# Tuning a minibinder against a fungal RNase H domain protein

The target is an RNase H type-1 domain-containing protein from Physalacriaceae, possibly just one domain of it: MLTKSDSKYVIGGLCFNLKCWENRGWIGISNSDVWKATVAALRQHNAPIFFQWVKGHSGDSGNEGADELAGRGAQLGEDEASPANVDIDHEFNVDGARLSTLTQSQAYNLLRMAAAKEERSSSQRIVAQVMAAVKEINGVEPMATRLWTSIHHKDVSRPIRGFLRKALQNTFKIGIFWERLGPQYAVRGECPHCKVPESMEHILLECNIEGQATLWKLVRELWEGKGQKWIQPSLGIALGATLIQIQNRKGDVDKAATRMYRILMTETIHLIWKIRCQRRIQRGDDDPSGWHTREEIRGLWITAMNRRLMIDRMLVDKRRYGSKALTKAVVLAMWKGTLLNEKALPEDWLDQSGVLVGIVPGCKRPRGRHRVPH

The starting binder has 74 residues: MKDLFDDNDDISREKIIELFLEIKKYYKGQGLSEEEVQKQVYETAEDILNKLFPENDDEIEKELDELLEEVFKR

Predicted structure:
């Protein structure tokens, strides 16, 4: 018996709830196929299943099982939060309940169901933060379907779409994901410098390792250099940047500023994430001297901005791209105030060689409207 | 559509190859390693195809490697 046999009274409570579902023929029960498999496993063991999450619980395929849990969690979407009158957690806190009657497949399926429930709940909390942040800035709460559509905007690169989707779904292998695999893996879920559980909020906004603070300073300098009011980033603003609308003084949506904000924010948060990943995977947690320097981070960010500028300059050619071409006026307006030696450029600089983003060390105010002589 | 370019829009395969050759020149002019040039060209080329051919993820996936293979042969 997986749990102590003297716990059969609480097991009877679970069986009563499952019996009710079976008596209805599983009508209206989400993920009934998974529950039917679980019930079959419970009946084979004649006792409730003790839930103790450890790495290698299915030792023959532990890494595959952990990855499958992280990747498959949203698919198990049954809201079990409602059986409030059954104290299953109290039973599973009983010391040393036997696991010998539980098959590896049965344990894996139950762990998968628990992981899926937590991922749905955390995703719902993240989405709520995004909606609240967007409502505060735009003045109107967006429809939830608009969020998922907005991250597929043509200005958002495919790697960034994947990043945003996983961040909004809370499906990255960070933080609690590693703790749930077992104590031997818990250190992977901790920031190696700040000694707190990693989260998307920590990585993007709070981490004291060189990265996010430097990048947010650069973003602010560019944004204020265009004469825009700084919007302090939150998790909701960062992950909702594709929904945010920048308004002019009249309260109308400023297309150029809105496009600049979308590109600036999505490129920057993705770079913060890539820097964190490169640090943990390639540079290692054990030698901080190998971590990115402030100057390296600035260089990476300038490179990212210059890449977007180059793409925009190449794609304004209406003769080459017809209706697919970018609008010249929008591109000129969105990059205005950001260019190196901008006063020396003609008003229509799209055809000039060597046009680069001009955010250099130190804070820079917009240069204003400057016409090149000649 | 099987190919990204089959519907005879204003954008031909050759126009895209010419654009990717310009991108290759841009990155080679930065003194990057050959491996880093290939990485940067790949990422930039993918972004451009996503902008020019929205909602064509499967076709872009099929065509991108072949396009870049030709670009780097030249």

The binder's first two helices lie against the target's M310, I311, M314, L315 and Y321. Around this hydrophobic patch stand basic target residues, including R158, R307, R320 and K324.

Nothing here has been tested at the bench: all structures and effects on binding come from computation. Each trial mutates the parent, meaning the best binder so far, and is compared with it.

## The basic rim

Trial 1 makes I11→L in a binder loop, where isoleucine rests against the target's Y321 and K324. The variant is predicted to bind about as tightly as the parent, which stays in place. Leucine keeps both contacts, so the position seems tolerant of a change in branching.

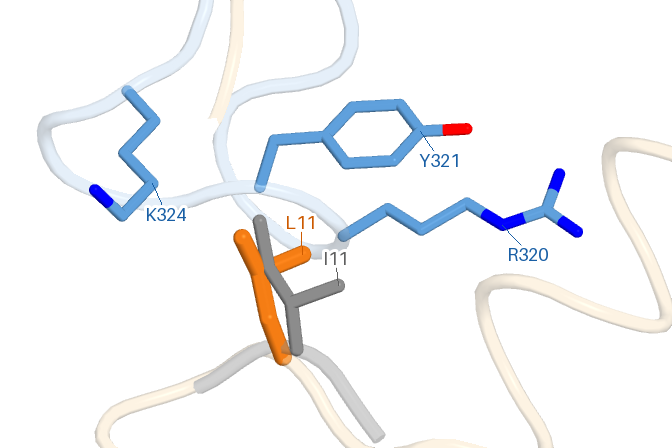
I11→L beside target R320, Y321 and K324, with the old side chain gray, the new one orange and target residues blue, as in all close-ups. Only one of the repeated predictions is pictured each time, with dashes for its possible hydrogen bonds; the text goes by what most predictions agree on, which may be fewer bonds.

Trial 2 makes E46→Q in helix 2, where glutamate lies against the target's R158 and forms a salt bridge with it. The complex is expected to form about as readily as before, and the parent stands. Glutamine still touches R158 without the charge pairing, suggesting that this bridge contributes little.

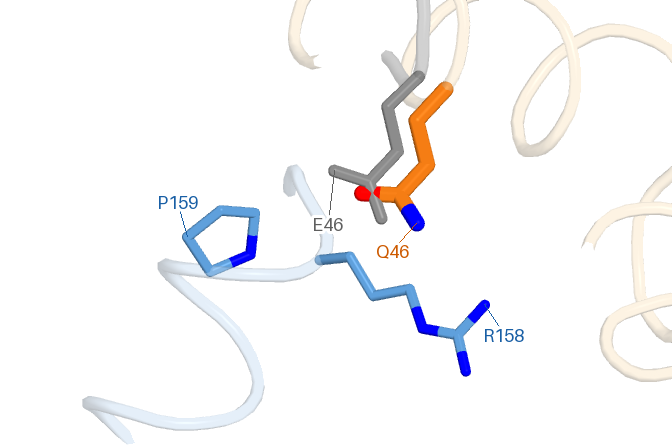
E46→Q with target R158 and P159.

Trial 3 makes K15→M in helix 1, where lysine only grazes the target's R320. The swap gives a weaker predicted binder and is dropped. Methionine settles against R320 and gains a backbone hydrogen bond to it, so the contacts do not explain the loss.

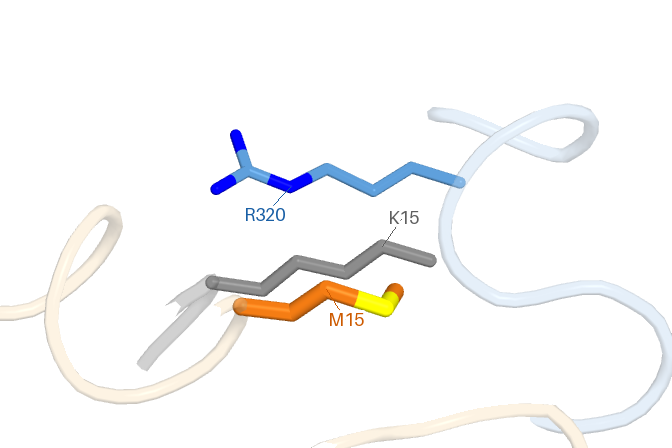
K15→M next to target R320.

Trial 4 combines I11→V, again beside the target's Y321 and K324, with N50→E in helix 2, where asparagine merely brushes the target's K154, R158 and R161. Predicted binding improves, and the double mutant becomes the parent. Valine keeps isoleucine's partners, glutamate forms salt bridges with R158 and R161, and the binder's L52 now leans on K324. An acid plausibly suits those arginines, but this trial cannot divide the credit between the mutations.

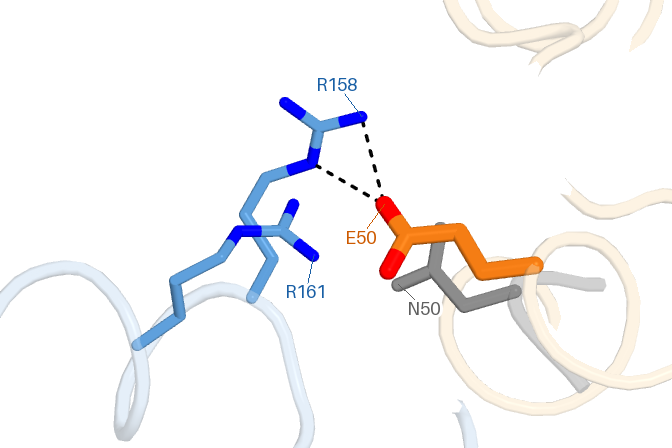
N50→E with target R158 and R161.

## Helix 2 along the hydrophobic patch

Trial 5 makes L52→K. The leucine nestles against the target's L315, Y321 and K324, with a backbone hydrogen bond to the last. Predicted binding is severely impaired, and leucine stays. No reliable pose emerges, probably because lysine brings a positive charge into a greasy spot already bordered by one.

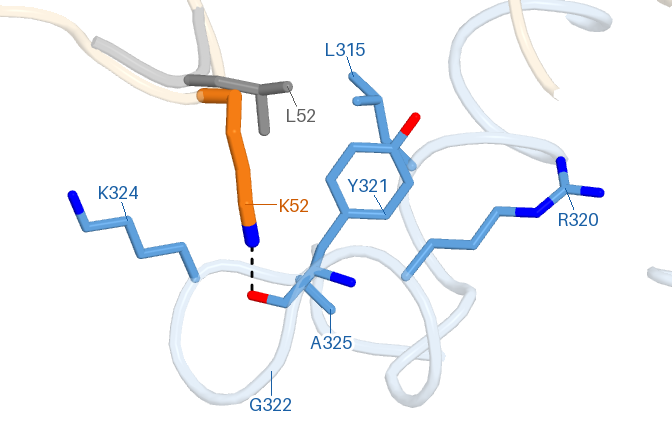
L52→K among target L315, Y321, K324 and their neighbors.

Trial 6 pairs T44→K with F53→V. The threonine hydrogen-bonds to the target's R307 and touches I311, while the phenylalanine, in the loop after helix 2, rests on K324. The modelled complex is far less tight than the parent's, so neither mutation is kept. There is no dependable pose to inspect. Lysine could crowd or repel R307, and valine could lose the ring's packing, but neither can be singled out.

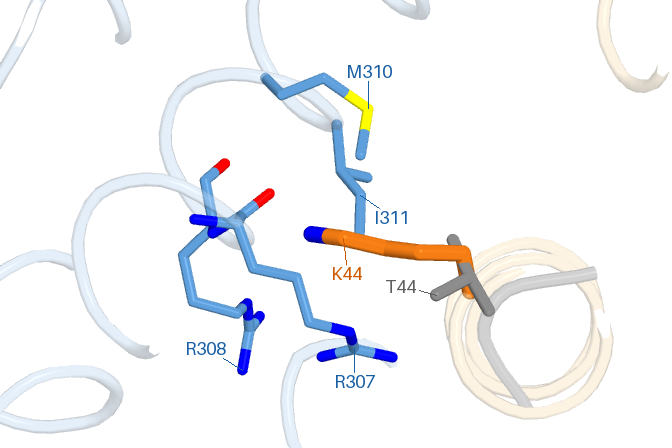
T44→K, laid onto the earlier design's pose, with target R307, R308, M310 and I311.

Trial 7 makes T44→I alone, at the same contact with the target's R307 and I311. The complex is predicted to form much less readily, and the mutation is discarded. Again the pose is uncertain. Isoleucine both lacks the hydroxyl and takes up more room, and either difference could matter.

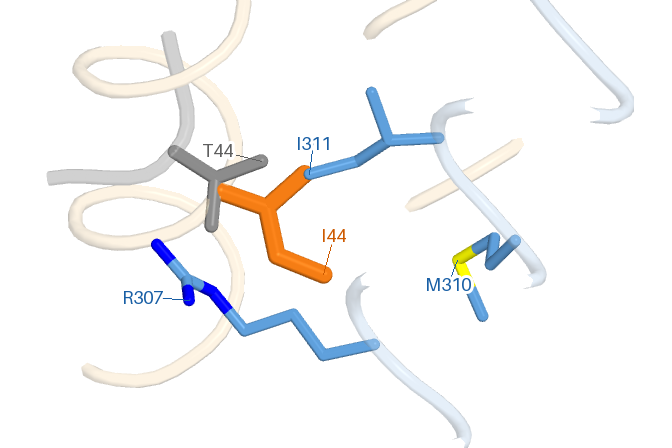
T44→I facing target R307, M310 and I311.

Trial 8 makes K51→M. The lysine lies across the target's I311 and L315, with its charge close to R308. With methionine, the binder ends up stronger in the prediction and becomes the new parent. It keeps both hydrophobic contacts and also reaches the target's L326. The likely benefit is a similarly long, flexible side chain that packs well without facing a like charge.

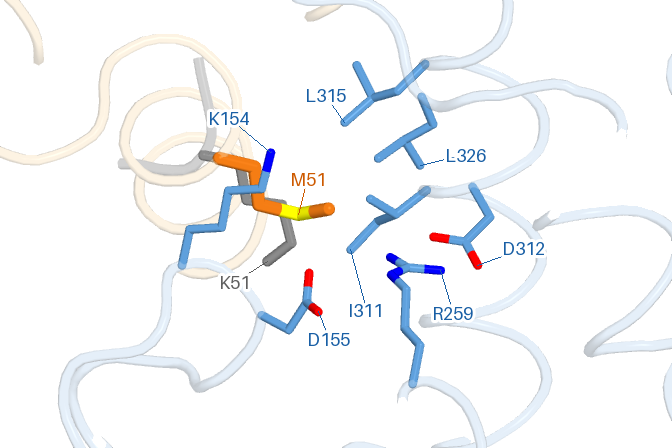
K51→M with target I311, L315, L326 and surrounding residues.

Trial 9 makes the reversion E50→N, at the glutamate that bridges to the target's R158 and R161. Computed binding remains comparable, and the parent keeps E50. Asparagine makes only glancing contact, so these bridges appear dispensable, at least with M51 present. This also cautions against crediting trial 4 to glutamate alone.

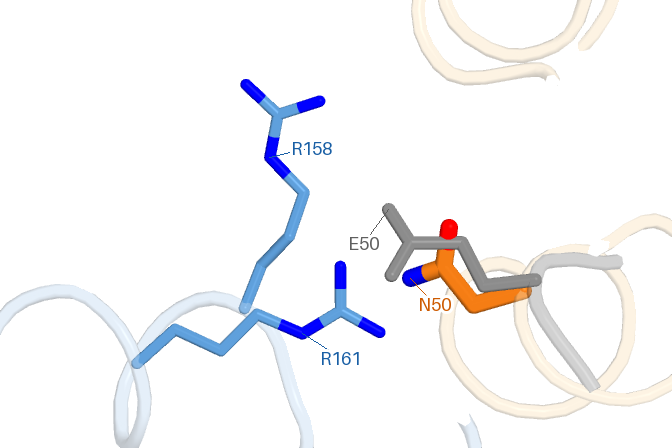
E50→N near target R158 and R161.

Trial 10 makes T44→A, again replacing the threonine that hydrogen-bonds to the target's R307 and touches I311. The variant's predicted binding is improved, and it takes over as parent. Alanine sits against both residues and the pose shifts. The binder's I23 gains contact with the target's M310, and its Q30 meets the target's C20 and W21, while the binder's D10, K15 and D47 each lose some packing. A smaller side chain probably lets the helices seat better, which suggests that isoleucine's problem was bulk rather than the missing hydroxyl.

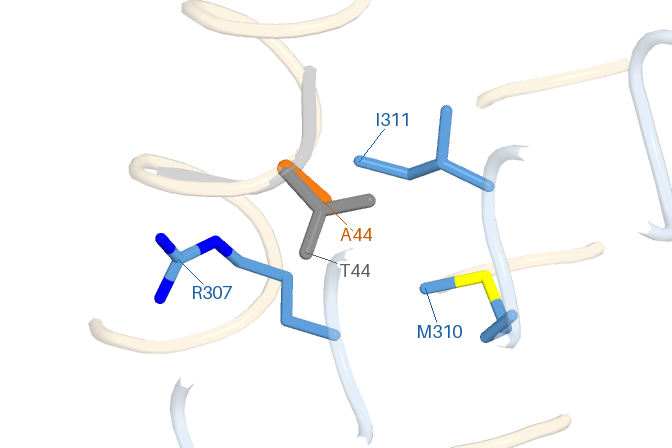
T44→A, with the old binder laid onto the new pose, beside target R307, M310 and I311.

## The end of helix 1 and the middle of helix 2

Trial 11 makes Q30→F in helix 1. The glutamine touches the target's C20 and has a backbone hydrogen bond to W21. The variant is predicted to bind less tightly than the parent and is set aside. Phenylalanine contacts the target's P373 instead. The binder's L32 and E36 lose their hold on the target's R24, and its S33 loses a hydrogen bond to the target's G28. The ring seems to unsettle this whole edge, outweighing contacts gained elsewhere.

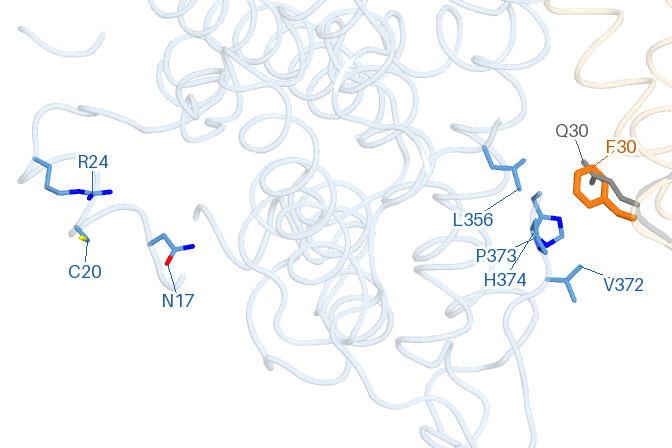
Q30→F with target C20, R24, P373 and nearby residues.

Trial 12 makes E46→M. The glutamate now lies against the target's R158 and P159, still with its salt bridge to R158. The complex is expected to form less readily, so glutamate stays. Methionine touches only R158, and although the binder's E50 and D57 pick up bridges to that arginine, E50 and I60 lose packing. Since glutamine was tolerated in an earlier parent, the cause may be lost polarity or disturbed neighbors more than lost charge.

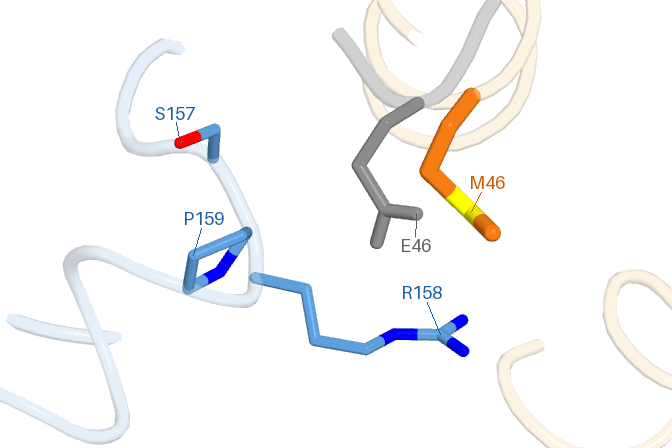
E46→M with target S157, R158 and P159.

Trial 13 makes A44→E, where alanine fits against the target's R307 and I311. The result is a far weaker predicted binder, and alanine is retained. The pose is different, with glutamate hydrogen-bonding to the target's T145 and the backbone of R146. Even an acid that might pair with R307 appears too large for the original spot.

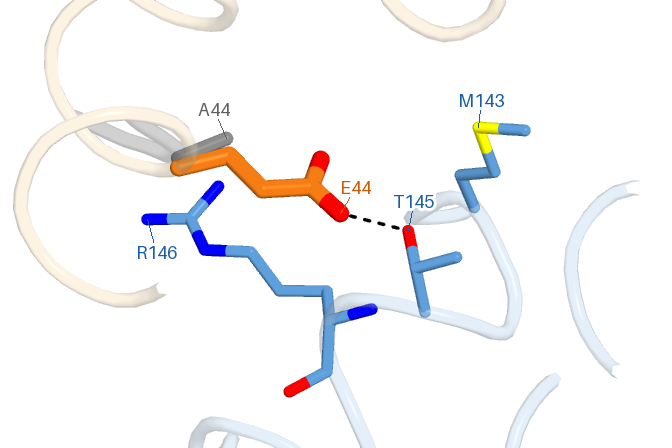
A44→E, with the old binder laid onto the new pose, near target M143, T145 and R146.

## The interface as a whole

The best design comes from trial 10 and carries I11→V, T44→A, N50→E and K51→M. It is predicted to bind far better than the starting binder, with a confidently modelled interface.

Its sequence is: MKDLFDDNDDVSREKIIELFLEIKKYYKGQGLSEEEVQKQVYEAAEDILEMLFPENDDEIEKELDELLEEVFKR

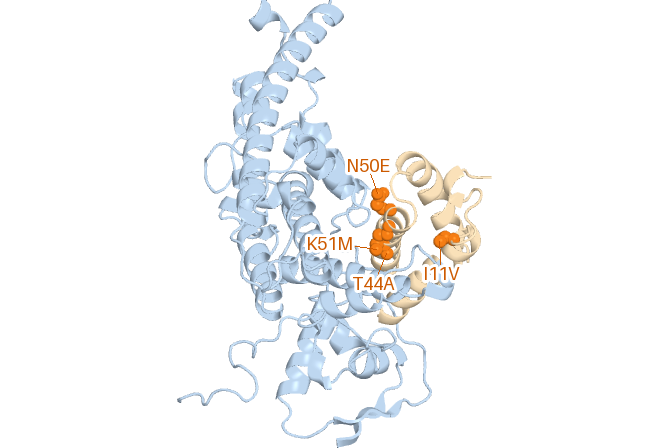
The final complex, with the target pale blue, the binder pale orange and side chains that differ from the start as orange spheres.

The predictions favor a close, uncharged fit on the target's hydrophobic patch: alanine at binder position 44 against R307 and I311, methionine at 51 across I311, L315 and L326, and leucine at 52 against L315 and K324. The binder's L19, I23, Y26, Y27 and I48 cover more of this patch, though none was varied.

At the rim, they favor a polar side chain at 46, glutamine over phenylalanine at 30, and lysine over methionine at 15. Position 11 accepts several aliphatic side chains. Binder acids pair with the target's arginines, but the bridges from 46 and 50 each appear optional. Above all, the predictions argue against side chains larger than threonine at 44 and against positive charge at 51 or 52.